Engineer: The target is the malonate decarboxylase delta subunit from Acidocella: MEQFQIRIEPARPAPGGRRLASLGVNASGNLELLVERSLPPGEAVFDIATAATGFRDLWEAVISDLCARLPVGGLHFSINDGGARPDVVGLRLMQGAALMEQPA

The starting nanobody, numbered sequentially along its chain, is: EVQLVESGGGLVQAGGSLRLSCAASGSISDDYSEGWYRQAPGKQRVVVASILLTGRTIYSNSVKGRFTISRDNAKNTVYLQMNSLKPEDTAVYYCWLKDDSNNFYWGQGTQVTVSS

Predicted complex (target, then binder):
């Protein structure tokens, strides 16, 4: 089990008004995600707890790629990962960001 | 409308401590997040400590273990206890608040200078 934080700044402010969203499950090959609109605009934070150790660089690459394409500023992502593959990680994070685009 | 007023900044030697205070007044919603960010000369603003909507506290890696954010609900005041200060902590510190309509407020800032 490894825990670390990845912070993205600058980040374009996330559209929408929804304040909290959760999805997924902390099981083998999957992840559980809580997203909240709790941060100042222009900054996004990802707190990761993962069953797979030694993959910080991969998480940074996936998160950097996501944030280059998708506005997530103001959002905090709390991630409990059961060892998901990079494509599943990217999908869950995009799904979470999409939920937050809903109106309040 | 929310007004935020910071206090407690100053000059301190490396290894020292300061406690910043941020008093909130005005029409504050029932649910909000709040915290502190800092801006050093020539750098972008960086969130250093937050109390999230869920009540969870988070910290940047650079201050984790040294800074503590806390809240006194009776006084509508949030604090930042800063221990083991380093010269790289020198910055203007701002408190911020984000209400249940996603309005973002911040104060005037308070200068913290840490001498080596």
């Amino acid at each position: 089990m490894e825990q670390f934080q990845i912070r993205i700044e600058p980040a374009r402010p996330a559209p929408g008004g929804r304040r909290l969203a959760s999805l997924g499950v902390n099981a083998s090959g999957n992840l559980e995600l809580l997203v909240e609109r709790s941060l100042p605009p222009g900054e996004a934070v990802f707190d990761i707890a993962t069953a797979a150790t030694g993959f910080r660089d991969l998480w940074e690459a996936v998160i950097s790629d996501l944030c280059a394409r998708l506005p997530v500023g103001g959002l905090h992502f709390s991630i409990n990962d059961g060892g998901a593959r990079p494509d599943v990680v990217g999908l869950r994070l995009m799904q979470g960001a999409a939920l937050m685009e809903q109106p309040a | 409308e929310v007004q935020l007023v910071e206090s407690g900044g100053g000059l301190v030697q490396a290894g020292g401590s300061l406690r910043l205070s941020c008093a909130a007044s005005g029409s504050i919603s029932d649910d909000y997040s709040e915290g502190w960010y800092r801006q050093a000369p020539g750098k972008q603003r960086v969130v250093v400590a937050s109390i999230l909507l869920t009540g969870r506290t988070i910290y940047s890696n650079s201050v984790k273990g040294r800074f503590t954010i806390s809240r006194d609900n009776a006084k509508n005041t949030v604090y930042l206890q800063m221990n083991s200060l380093k010269p790289e902590d020198t910055a203007v510190y701002y408190c911020w608040l984000k209400d249940d309509s996603n309005n973002f407020y911040w104060g005037q800032g308070t200068q913290v200078t840490v001498s080596s």

Analyst: Every structure and binding outcome here comes from computation, not measurement.

Engineer: The binder's T54, in CDR2, packs against target E36 and hydrogen-bonds to it through both backbone and side chain. What does T54K do?

Analyst: It is computed to be strongly unfavorable, with no reliable pose. Lysine complements glutamate's charge, but probably cannot replace threonine's short, close-fitting hydroxyl.

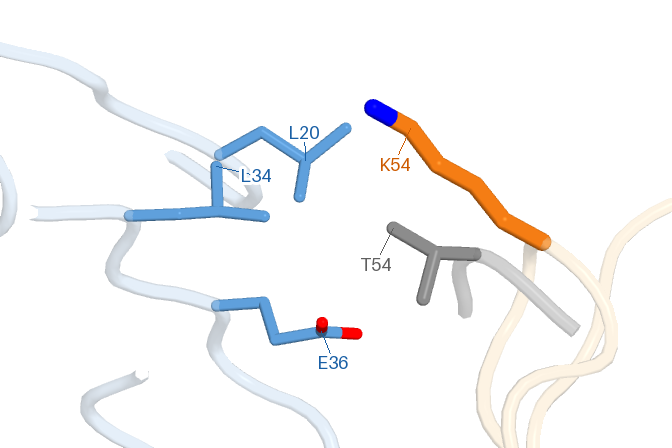
T54K overlaid on the parent pose near target L20, L34 and E36, with the old side chain gray, the new orange and target residues blue. The close-ups each come from a single predicted structure, whose polar contacts are dashed; the text counts only contacts that most of the models share.

Engineer: What about R56K with F104D? R56 forms a salt bridge with target D47 and a hydrogen bond with S78, while F104 rests on target P40 and P41.

Analyst: The pair is computed to be favorable and becomes the parent, the best design so far. K56 keeps the salt bridge and D104 touches P41. Binder Y37 takes over from V47 against target P40 and E43, adding a hydrogen bond to E43. That rearrangement may help, but neither swap can be credited alone.

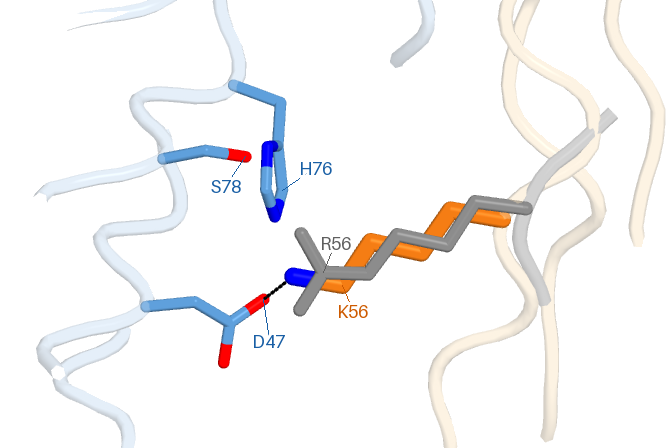
R56K beside target D47, H76 and S78.

Engineer: Next come T54V, D99Y and N102K. T54 holds target E36, D99 grazes target R19, and N102 bonds to target G17's backbone and lies against R37.

Analyst: This mutant is computed to be highly unfavorable, and its placement is uncertain. Valine has threonine's shape without the hydroxyl, a plausible cost, though either CDR3 swap could also be responsible.

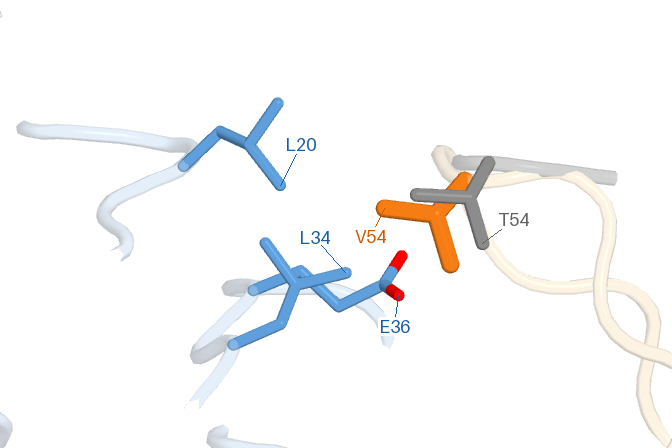
T54V overlaid on the parent pose near target L20, L34 and E36.

Engineer: And L53F with I58V? L53 packs on target R19 and makes backbone hydrogen bonds to E36 and S38. I58 meets target V45.

Analyst: Together they are computed to be unfavorable. F53 packs on all three partners but loses the backbone bonds, and V58 makes only glancing contact. Binder T54's backbone bond and K56's salt bridge also go, suggesting that CDR2 sits less well.

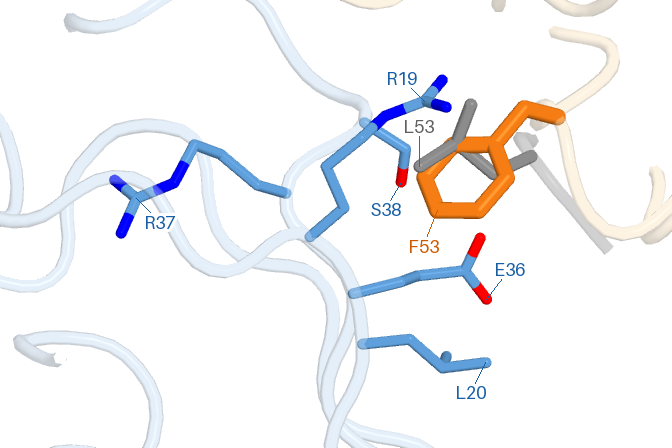
L53F among target R19, L20, E36, R37 and S38.

Engineer: How about D30S, S50N and L53I? D30 has no stable contact, S50 brushes target L39, and L53 holds target R19, E36 and S38.

Analyst: Computed to be favorable, this is the new parent. I53 preserves leucine's packing and backbone bonds, N50 packs against L39, and S30 stays free. Closer packing may help, though the contributions cannot be separated.

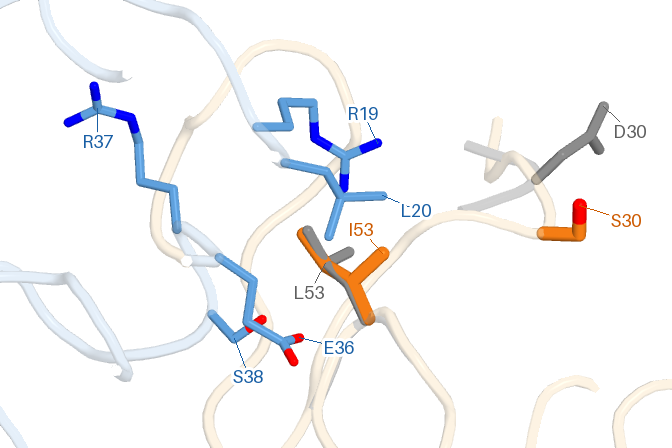
L53I and D30S, with target R19, L20, E36, R37 and S38.

Engineer: The backbone of binder D31, in CDR1, bonds to target R19. What happens with D31Y?

Analyst: The swap is computed to be unfavorable. Y31 has no lasting contact, and binder D100 bonds to R19 instead. A small acid probably suits this arginine better than a bulky ring.

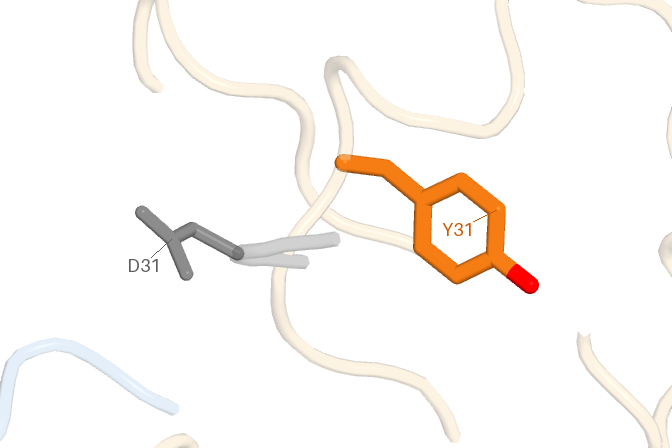
D31Y with the parent overlaid on the new pose, and no target residue near enough to draw.

Engineer: Take D31T with S33T. D31 bonds to target R19, while S33 packs on target S38 and bonds to its backbone.

Analyst: That combination is also computed to be unfavorable. T31 adds a side-chain bond to R19, but T33 keeps only its packing. Losing either the charge or the S38 bond could outweigh that gain.

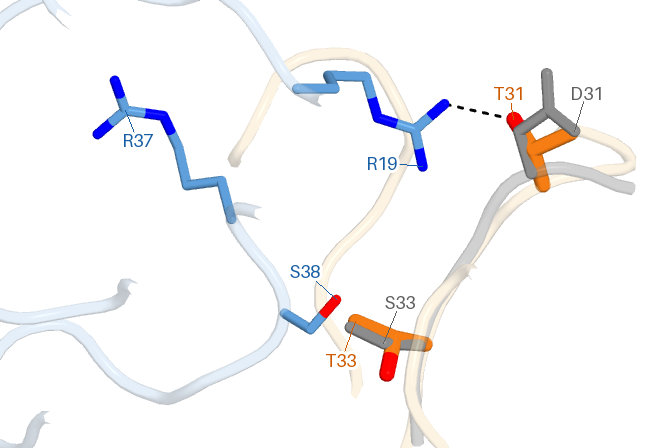
S33T and D31T near target R19, R37 and S38.

Engineer: What of D31K, N102A and D104M? D31 meets target R19, N102 holds target G17 and R37, and D104 skims target L39, P40 and P41.

Analyst: They are computed to be strongly unfavorable, leaving no dependable pose. Lysine may repel R19, and alanine cannot make asparagine's side-chain bond, but the cause remains open.

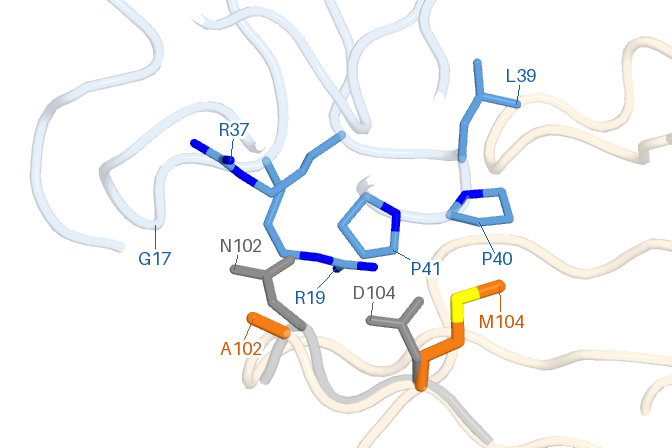
N102A and D104M overlaid on the parent pose near target G17, R19, R37, L39, P40 and P41.

Engineer: Now L52I, D99N and D104S. L52 sits against target E36, S38 and H76, while the aspartates lightly touch target R19 and the L39 to P41 loop, respectively.

Analyst: The trio is computed to be very unfavorable. I52 keeps the same partners, N99 gains a backbone bond to R19, and S104 disengages. Binder T54 loses its backbone bond and N102 its packing, but these changes only partly explain so large a drop.

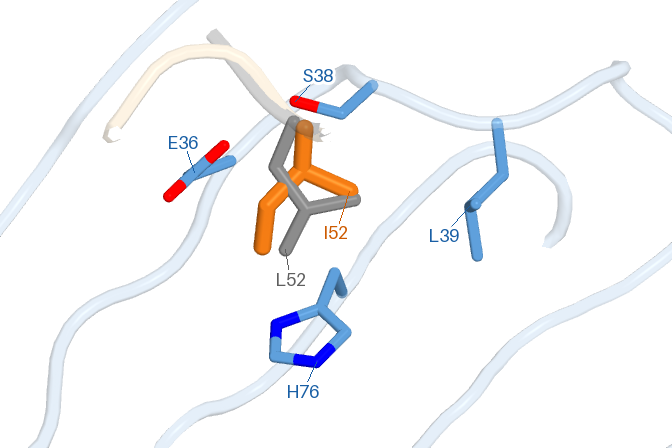
L52I beside target E36, S38, L39 and H76.

Engineer: And Y32R with I53H? Y32 just reaches target R19, and I53 packs on it while its backbone bonds to E36 and S38.

Analyst: This one is computed to be sharply unfavorable, without a trustworthy pose. Arginine may repel R19, or histidine's ring may fit poorly where an aliphatic side chain sat.

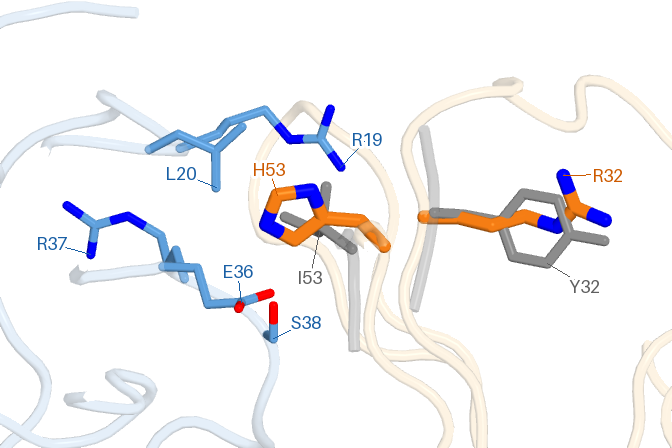
I53H and Y32R overlaid on the parent pose near target R19, L20, E36, R37 and S38.

Engineer: Back at T54, which bonds twice to target E36, what does T54E do?

Analyst: It is computed to be strongly unfavorable. E54 packs on target L20 and E36 and retains the backbone bond, but the side-chain bond goes, as does binder L52's packing on E36. Like charges probably add to the cost of losing the hydroxyl, which all three replacements here lack.

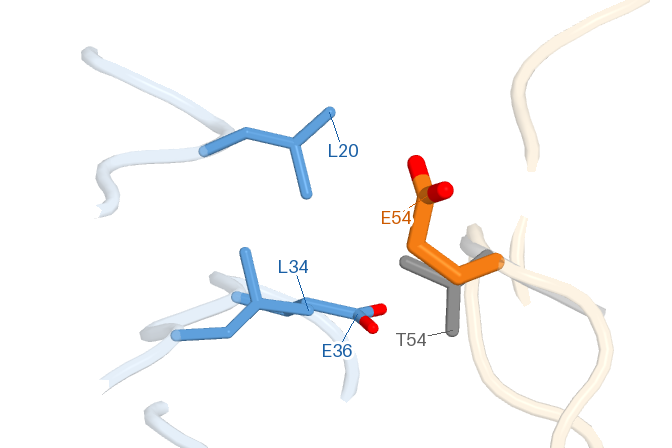
T54E beside target L20, L34 and E36.

Engineer: Consider L52P with D100V. L52 covers target E36, S38 and H76, and D100 grazes target R19.

Analyst: The result is computed to be heavily unfavorable. V100 packs on R19, but P52 scarcely reaches leucine's partners, and binder I53 loses its backbone bond to S38. Proline may both leave a gap and distort CDR2.

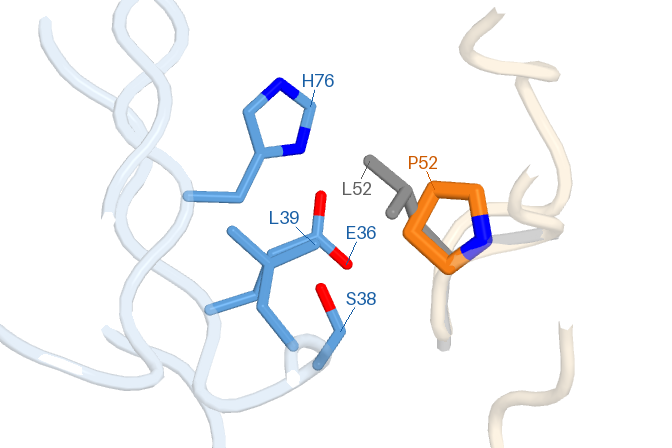
L52P beside target E36, S38, L39 and H76.

Engineer: What about D100E alone, given D100's faint contact with target R19?

Analyst: It is computed to be neutral, so the parent stays. E100 keeps the charge and gains a backbone bond to R19, which apparently adds little.

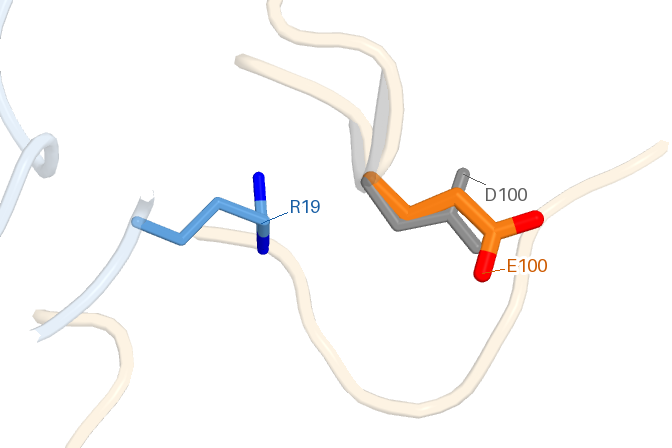
D100E near target R19.

Engineer: Binder E34 has no persistent target contact. How does E34T fare?

Analyst: This swap is computed to be favorable and carries forward. T34 makes no steady contact either, but binder D31 regains the salt bridge to target R19 that it had at the start. The effect is probably indirect, perhaps through how CDR1 sits.

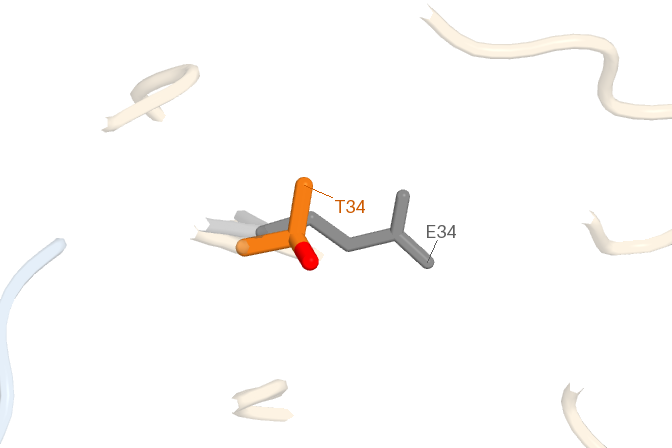
E34T, with no target residue near enough to draw.

Engineer: Suppose I53L, K56R and D104F restore three starting residues. I53 contacts target R19, L20, E36 and S38, K56 pairs with target D47, and D104 skims target L39 to P41.

Analyst: The reversal is computed to be strongly unfavorable. L53 keeps the backbone bonds, R56 keeps the salt bridge, and F104 packs on both prolines. L53 no longer packs on L20, nor binder N102 on target R37, but the contacts hardly account for the size of the loss.

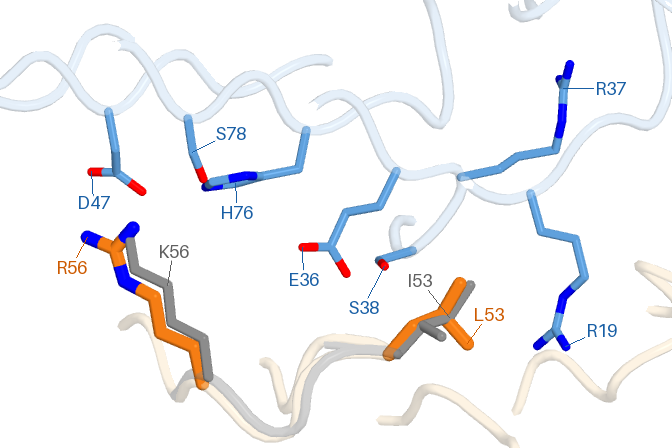
I53L and K56R with target R19, E36, R37, S38, D47, H76 and S78.

Engineer: And S33T with W96I? S33 bonds to target S38's backbone, and W96 lies across target S38, L39 and P40.

Analyst: Both together are computed to be very unfavorable, and no pose is convincing. Isoleucine likely cannot cover the loop as tryptophan's broad ring does, though S33T may contribute.

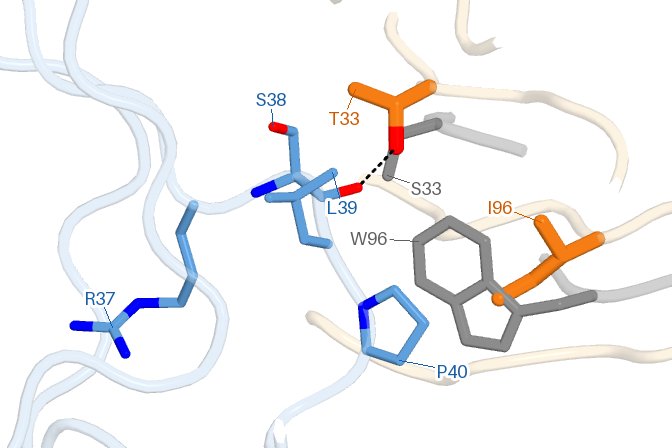
S33T and W96I overlaid on the parent pose near target R37, S38, L39 and P40.

Engineer: What about L52H, I58T and D99Y? L52 packs on target E36, S38 and H76, I58 on target V45, and D99 brushes target R19.

Analyst: This mutant is computed to be strongly unfavorable. H52 bonds to S38 and packs on S38, L39 and H76, T58 loses V45, and Y99 gains a backbone bond to R19. Meanwhile binder I53 loses its S38 bond and N102 both its contacts. The new polar contacts seem a poor trade for the original fit.

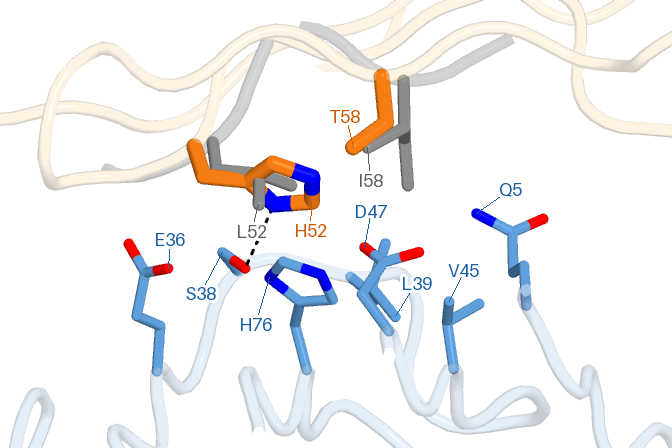
L52H and I58T with target Q5, E36, S38, L39, V45, D47 and H76.

Engineer: Which design comes out best overall?

Analyst: The one carrying D30S, E34T, S50N, L53I, R56K and F104D, computed to be far more favorable than the start, with a confidently predicted interface: EVQLVESGGGLVQAGGSLRLSCAASGSISSDYSTGWYRQAPGKQRVVVANILITGKTIYSNSVKGRFTISRDNAKNTVYLQMNSLKPEDTAVYYCWLKDDSNNDYWGQGTQVTVSS

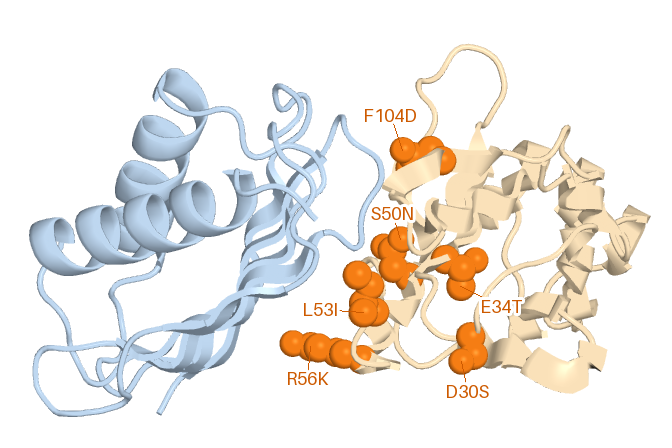
The final complex, with the target pale blue, the binder pale orange and changed side chains as orange spheres.

Engineer: So what does this target want from a binder?

Analyst: The predictions favor a close fit along target E36 to P40. In CDR2, that means leucine at 52, isoleucine at 53 with its backbone bonds intact, and threonine's hydroxyl at 54 for E36. Binder S33, N50, W96 and Y37 continue the contact along that stretch.

Around it, they favor aspartate at 31 for target R19, lysine at 56 for target D47, hydrophobic I58 on target V45, and polar N102 by target G17 and R37. Threonine is preferred to glutamate at 34, even without direct contact.

They disfavor either charge at 54 and tyrosine at 31. Rings at 52 or 53, a smaller residue at 96 and added positive charge near R19 also look risky, although those appear only in combined swaps.